Side-chain swaps in a minibinder against a Cytophagales esterase

The target is an SGNH hydrolase-type esterase domain-containing protein from Cytophagales.

Target sequence: MFLTSCDNLLDKIVPSKKDDRDKTLAFFGDSLTIGTGGTRSLGDWVGDAFSGRPTFTDGINGQIALSIAIRQGGVPLTLSVAGGKFDGTNPVAVTKLNNEFLSTPLNSNVYSKTGTLAGVKCTITRKALPDVGERYTVQPVTKAAETDTANKPLSETQPDIPVPDDSVFELEDAVRLRTATQILWYGRNDMTWGQPTDNILSAIKSSVAYIAEPRRYLVLGILPASTENKGTERYAKVTAFNDDLAMLYRDSYVPMTPPTDSEMNAIGFTPSTEDLEDIEKGNFPRRMRAANNTDEIHLNNFGYQIVANRVVRKIKDLKY

Starting binder: MRLTDEERKELRQEAFEEFMKGMRALARLMNKLKEAGLPEALKKVREMEKEFEKEYQEFMDSL

A model of the two together, with the target as the first chain:
């Protein structure tokens, strides 16, 4: 007779209807998600309203929708490596990616993600090198200690496992967070860089489809830039796209319309007449923008609080 | 003044609503003055806005 402990544990795995569901709030996006221009991420602002719930915030300045959907897991990351195999413990150069999903034109930060490639736990790392540009490497995960020699290095006991062309790199964060309540806020940079809006929609659909059932998610609209006002072609493009998101996602959609009087009052924001002019033109007030009202994209703490309070309201209303 | 917490909250809400009405009226006037090319009148209205904001804030601080 098979011992009962493993079978009993599996028999006690229950559907999500029991009150022990994953309560993590996971935020995927760009510079807006990490709160660039303010002092706190969107995840921090929202998390304050939900004491005891884990939060995970993952944003990279300047990224387009496809890159974010890959980090979130909705679109698979595929790659090839130099030599078509691992090289012991050494990093191997990535020679092909379906998307430079950790890259941004806005900084040269080193970004890394852990995952699985060809059955091997790996770190994929982005570096932006002067003179040569974007470089990606994949390296088998070794022990966290830099000088730990107490155990055999993981790579010394593994063969140089082949990595077929266009192999899937399965991101650990993406798999882990499939059960979270996900807050998706991306596509602003696609608008700025003139990318087709269908690329944004396809990416968002893929992200939502990746979320485990029962899907708990919010889709935030594109925040208009400060120069995208009523009467401009760019405003029309942003608002038409946001209307499509609203129609598709209904109760899970969070608008990026200007704040209401009640919303401004709730955060202690007192608009100037110039702020009211911006609102009438369909934009957030300029005194909710970063860099002393001069940033065309990013919000300050007032602006992020407006967005956070909308997200909090939706999480509560939907009982997420 | 001995307002209850509920009365104080209600009065703050009413003051904010009236402030917003006034600011919107000033914003409309400023837009008309900009369109008409009247910079001296626009400067006067900006001074009125600053005084209105100051009086509003002093009232709210008193609550």
């Amino acid at each position: 007779m098979f011992l009962t402990s493993c079978d009993n544990l599996l028999d006690k795995i229950v559907p999500s209807k029991k009150d022990d569901r994953d309560k993590t709030l996971a935020f995927f996006g760009d510079s807006l998600t990490i709160g660039t221009g303010g002092t706190r991420s969107l995840g921090d602002w929202v998390g304050d309203a939900f004491s005891g719930r884990p939060t995970f915030t993952d944003g990279i300045n300047g990224q387009i929708a496809l890159s974010i959907a890959i980090r979130q897991g909705g679109v698979p990351l595929t790659l090839s490596v130099a030599g078509g195999k691992f090289d012991g413990t050494n990093p191997v150069a990535v020679t092909k990616l379906n998307n430079e999903f950790l890259s941004t034109p806005l900084n040269s930060n080193v970004y890394s993600k852990t995952g699985t490639l060809a059955g091997v736990k790996c770190t994929i790392t982005r570096k932006a090198l002067p003179d040569v540009g974007e470089r990606y490497t994949v390296q088998p995960v070794t022990k966290a200690a830099e000088t730990d020699t107490a155990n055999k290095p993981l790579s010394e006991t593994q063969p140089d496992i082949p990595v077929p062309d266009d192999s899937v790199f399965e991101l650990e964060d993406a798999v882990r967070l499939r059960t979270a309540t996900q807050i998706l806020w991306y596509g602003r940079n696609d608008m700025t860089w003139g990318q087709p809006t269908d690329n944004i929609l396809s990416a968002i659909k893929s992200s939502v489809a990746y979320i485990a059932e029962p899907r708990r998610y919010l889709v935030l609209g594109i925040l208009p830039a400060s120069t995208e006002n009523k009467g401009t072609e760019r405003y029309a493009k942003v608002t038409a796209f946001n209307d499509d998101l609203a129609m598709l996602y209904r109760d899970s959609y969070v608008p990026m319309t200007p704040p209401t009087d009640s919303e401004m009052n709730a955060i202690g924001f007192t608009p100037s007449t110039e702020d009211l002019e911006d609102i009438e033109k369909g934009n957030f007030p300029r005194r909710m923008r970063a860099a002393n009202n001069t940033d065309e994209i990013h919000l300050n703490n007032f602006g992020y609080q407006i967005v956070a309070n909308r997200v909090v309201r939706k999480i509560k209303d939907l009982k997420y | 003044m001995r307002l209850t917490d509920e009365e104080r909250k209600e009065l703050r809400q009413e003051a904010f609503e009236e402030f917003m009405k006034g600011m919107r009226a000033l914003a409309r006037l400023m837009n008309k003055l900009k369109e008409a090319g009247l910079p001296e009148a626009l400067k006067k209205v900006r001074e009125m806005e600053k005084e209105f904001e100051k009086e509003y804030q002093e009232f709210m601080d008193s609550l």

All structures and changes in binding described here are computed predictions, not measurements.

What does E53->M do in the binder's second helix, where the glutamate only grazes target P271 and S272? Computed binding goes up sharply, and this design becomes the baseline. M53 packs against S272, so an uncharged, flexible chain probably settles against this target loop more readily than a carboxylate.

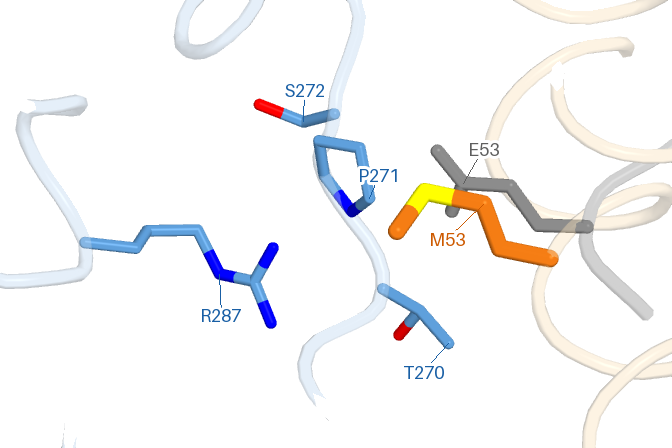
E53->M near target T270, P271, S272 and R287, with the old side chain gray, the new one orange and target residues blue. Only one of the repeated predictions is pictured each time, with dashes for its possible hydrogen bonds; only those that persist from model to model count as bonds in the text.

What happens with F19->M and M30->D, at first-helix residues that rest on target T270 and T273, respectively? Predicted binding is much weaker, with no reliable pose, and the baseline stays. Losing the ring or putting a charge at a packing position could each be responsible.

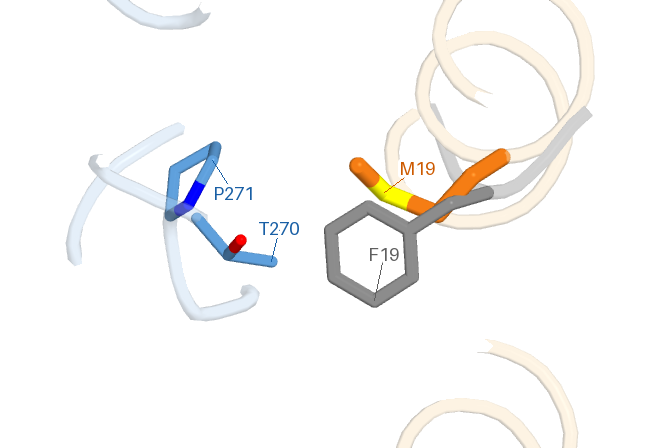
F19->M beside target T270 and P271.

How does A27->H fare, where the binder's alanine lies against target T273? It comes out far behind in the prediction and is dropped. No dependable pose emerges, but a rigid, polar ring may fit this spot poorly.

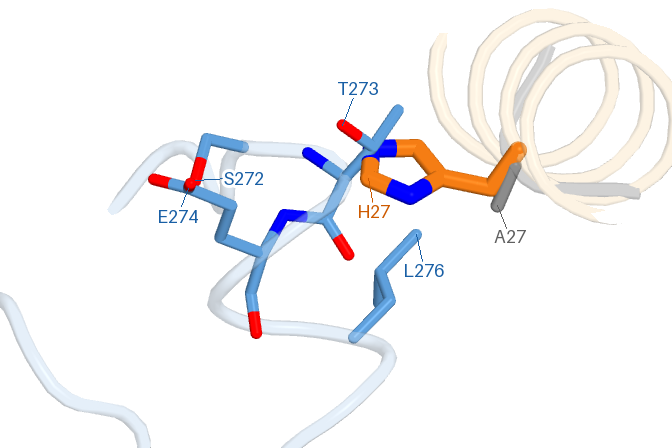
A27->H laid onto the baseline pose, near target S272, T273, E274 and L276.

What about F16->I with F19->N, when binder F16 packs on target D261 and N265, and F19 on T270? Computed binding goes down, so neither is kept. The binder adopts a different pose, with I16 on target P196 and N19 hydrogen-bonded to the backbone of W193. The two rings may help hold it at the original site.

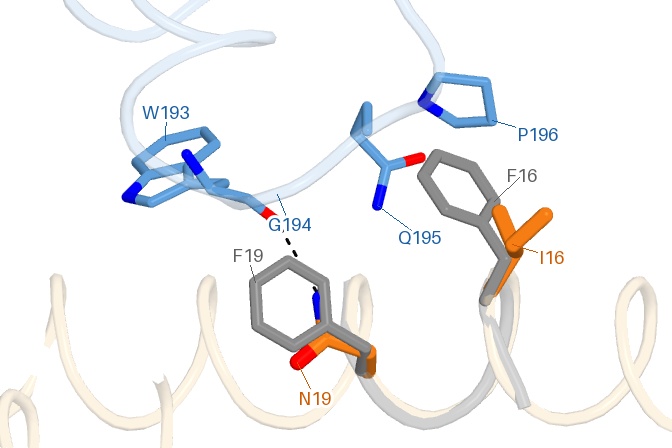
F16->I and F19->N, with the old binder laid onto the new pose, near target W193, G194, Q195 and P196.

What follows from F16->K and R24->Y, where both binder residues meet target D261, F16 by packing and R24 through a salt bridge? The variant is expected to be a much weaker binder and is set aside. It has no convincing pose. Tyrosine cannot form a salt bridge and lysine lacks the ring's flat face, so either may matter.

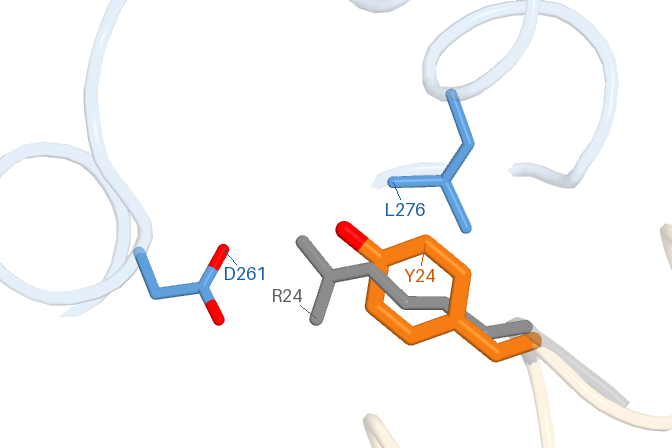
R24->Y laid onto the baseline pose, near target D261 and L276.

How does the binder respond to M23->I, at a residue resting on target S272 and T273? Predicted binding is much stronger, and the swap joins the baseline. I23 keeps those contacts and adds target L276. Its branched, less flexible chain probably fits more snugly against that leucine.

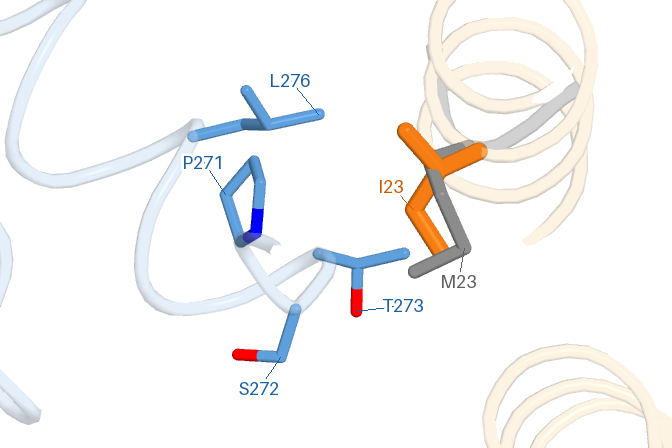
M23->I among target P271, S272, T273 and L276.

What if R8->K, at a first-helix position with no steady target contact, comes with I23->M, where isoleucine touches target S272, T273 and L276? Computed binding falls steeply, and the baseline holds. K8 also makes no lasting contact, while M23 loses L276. Given the previous trial, position 23 is the likely cause.

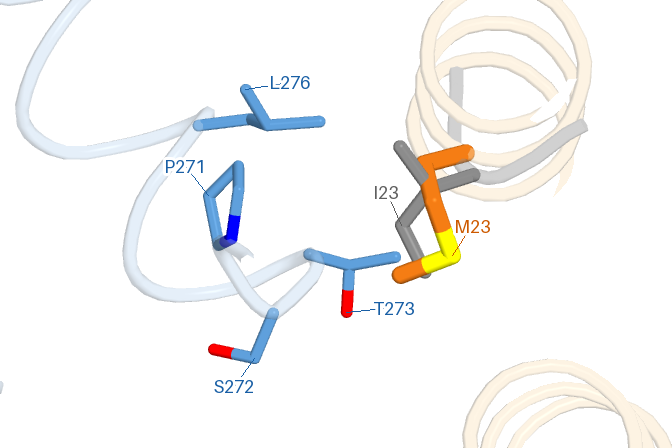
I23->M among target P271, S272, T273 and L276.

What comes of Q13->D and M20->W, when binder Q13 hydrogen-bonds to target N265 and M20 packs on D261 and P271? The pair lands far behind in the prediction, without a trustworthy pose, and is discarded. Tryptophan may be too bulky, or the aspartate may be unwelcome near an acidic target helix.

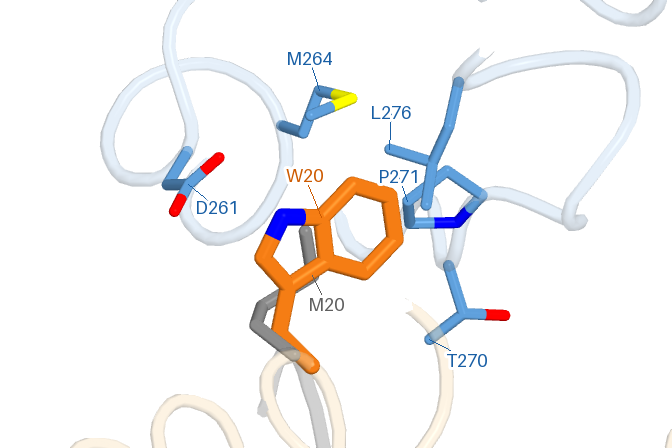
M20->W laid onto the baseline pose, near target D261, M264, T270, P271 and L276.

And Q13->N with A27->L, at the binder residues touching target N265 and T273, respectively? Computed binding goes up, and both are carried forward. N13 keeps the hydrogen bond, L27 extends its packing to target L276 and E277, and binder F16 gains target M264. Leucine plausibly fills space that alanine leaves open, though the swaps are not tested separately.

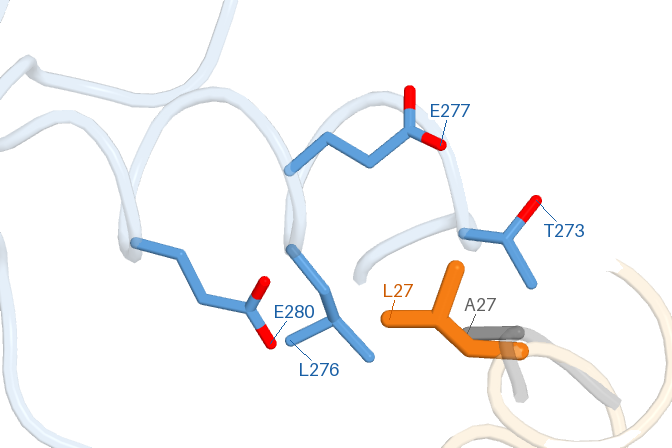
A27->L beside target T273, L276, E277 and E280.

Does R12->K matter, at a first-helix residue with no regular target partner? Predicted binding is about the same, so the baseline keeps arginine. K12 finds no steady partner either, and the charge is unchanged, which may explain the indifference.

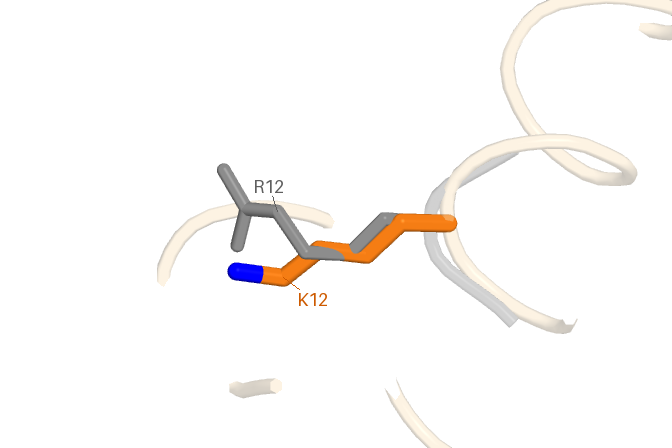
R12->K, with no target residue close enough to be drawn.

How do L27->F and Y56->L fare, when binder L27 packs on target T273, L276 and E277, and second-helix Y56 on T270? The design comes out far behind in the prediction, and neither swap stays. F27 also reaches target E280, but L56 loses steady contact. Elsewhere, binder L26 meets target T273, binder M53 meets T270, and binder Q57 hydrogen-bonds to the backbone of target G268. These additions evidently fail to offset the lost tyrosine, an awkward ring at 27, or both.

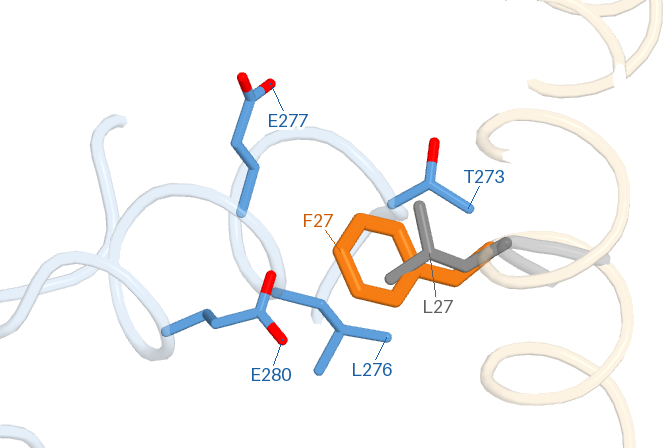
L27->F beside target T273, L276, E277 and E280.

What is the effect of N13->L and R24->K, where the binder hydrogen-bonds to target N265 and forms a salt bridge with D261? Predicted binding is far weaker, leaving the baseline in place. L13 only brushes N265, while K24 keeps the salt bridge. The lost hydrogen bond is a plausible cause, though lysine may also be a poor substitute for arginine's broader charged group.

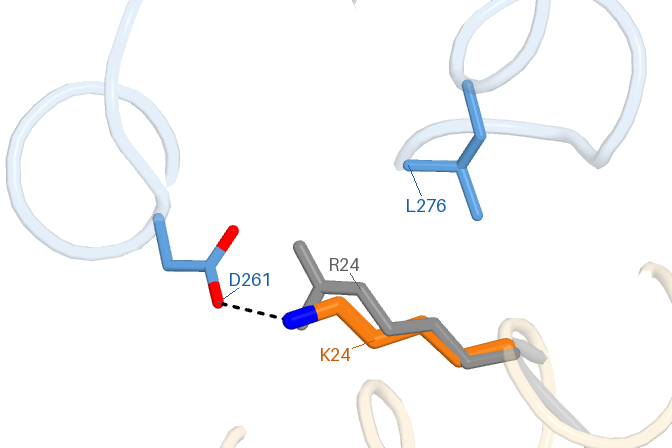
R24->K near target D261 and L276.

What about F16->E and R24->H, with binder F16 lying on target D261, M264 and N265, and R24 paired with D261? Computed binding drops a long way, no reliable pose is found, and the pair is dropped. Glutamate may repel D261, and the shorter, mostly neutral histidine is unlikely to maintain the salt bridge.

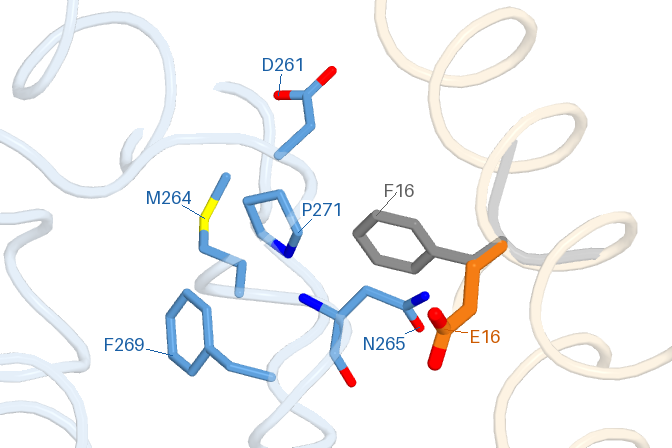
F16->E laid onto the baseline pose, near target D261, M264, N265, F269 and P271.

What do M30->L and F52->L do, given that binder M30 rests on target T273 and second-helix F52 has no steady target contact? The prediction comes out roughly level, and the baseline is retained. L30 still packs on T273, L52 stays off the target, and binder R46 gains a hydrogen bond to T273. Either nonpolar chain seems adequate at 30.

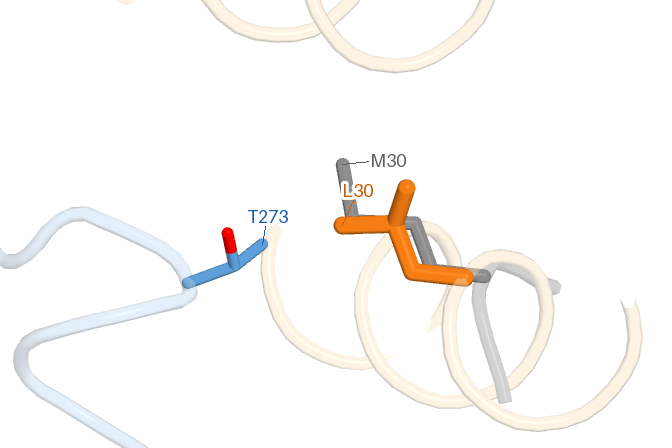
M30->L beside target T273.

How does F16->K fare with E49->D, when binder F16 covers target D261, M264 and N265, and second-helix E49 packs on T273 and hydrogen-bonds to its side chain and backbone? This is expected to be a far weaker binder, and it is not kept. No pose is convincing. Aspartate may be too short for those hydrogen bonds, and the ring at 16 is missing again, so the blame cannot be divided.

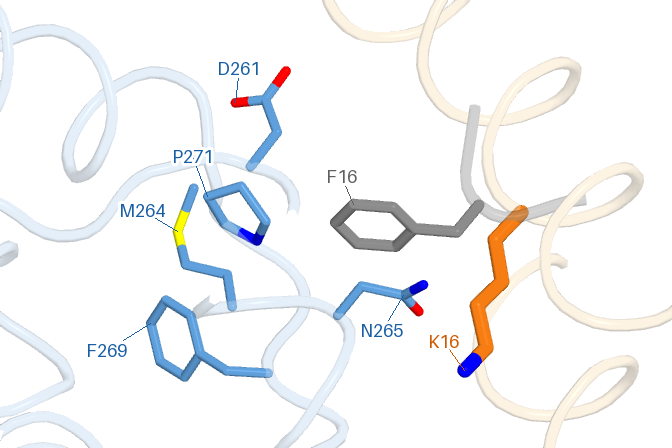
F16->K laid onto the baseline pose, near target D261, M264, N265, F269 and P271.

What happens with F19->Y and N31->K in the first helix, where F19 packs on target T270 and P271, and N31 hardly reaches E277? Predicted binding is stronger, and both swaps enter the baseline. Y19 keeps its packing and adds a hydrogen bond to the backbone of P271, while K31 forms a salt bridge with target E280. Either new interaction, or both, could explain the gain.

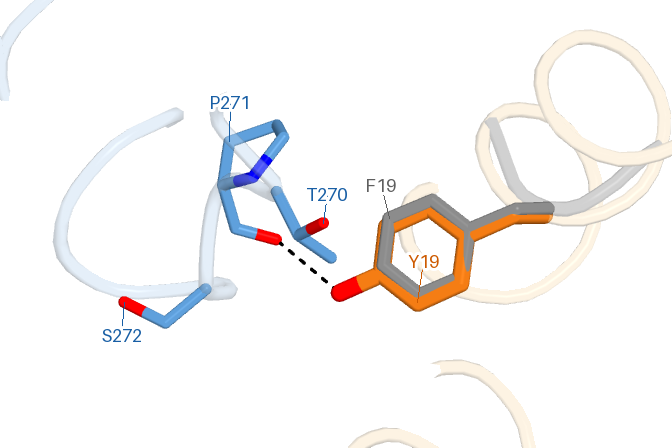
F19->Y beside target T270, P271 and S272.

That design is the best overall and comes out far ahead of the start in the prediction, with a confidently modelled interface. It carries Q13->N, F19->Y, M23->I, A27->L, N31->K and E53->M.

Final binder: MRLTDEERKELRNEAFEEYMKGIRALLRLMKKLKEAGLPEALKKVREMEKEFMKEYQEFMDSL

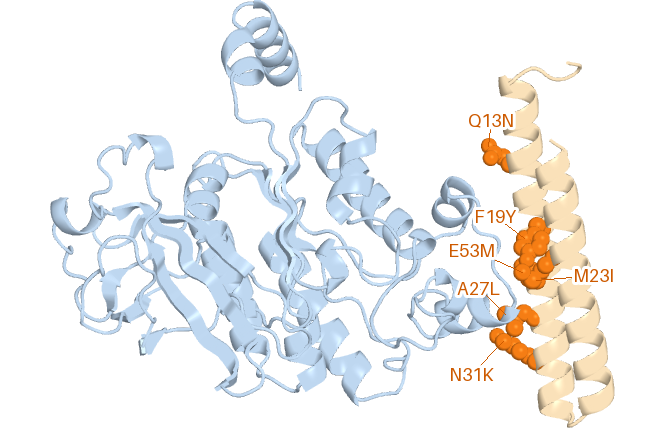
The final complex, with the target pale blue, the binder pale orange and side chains that differ from the start as orange spheres.

The predictions favor a binder that covers the target's T270 to S272 loop and its flanking helices with nonpolar side chains. The clearest evidence, from single swaps, supports binder I23 against target S272, T273 and L276, and binder M53 against S272. Around these, the favored design has L27 and methionine or leucine at 30 on target T273, M20 on target D261 and P271, and aromatic rings at 16, by target M264, and at 19 and 56, by target T270.

The predictions also favor well-placed polar partners: a binder amide at 13 for target N265, R24 for target D261, K31 for target E280, E49 for target T273 and the Y19 hydroxyl region for the backbone of target P271. These preferences, like most of the warnings, rest on paired swaps. Histidine at binder position 27 is disfavored on its own. Beyond that, the predictions argue against charges at 16 or 30, tryptophan at 20, phenylalanine at 27, giving up the aromatic rings, and replacing R24 or shortening E49.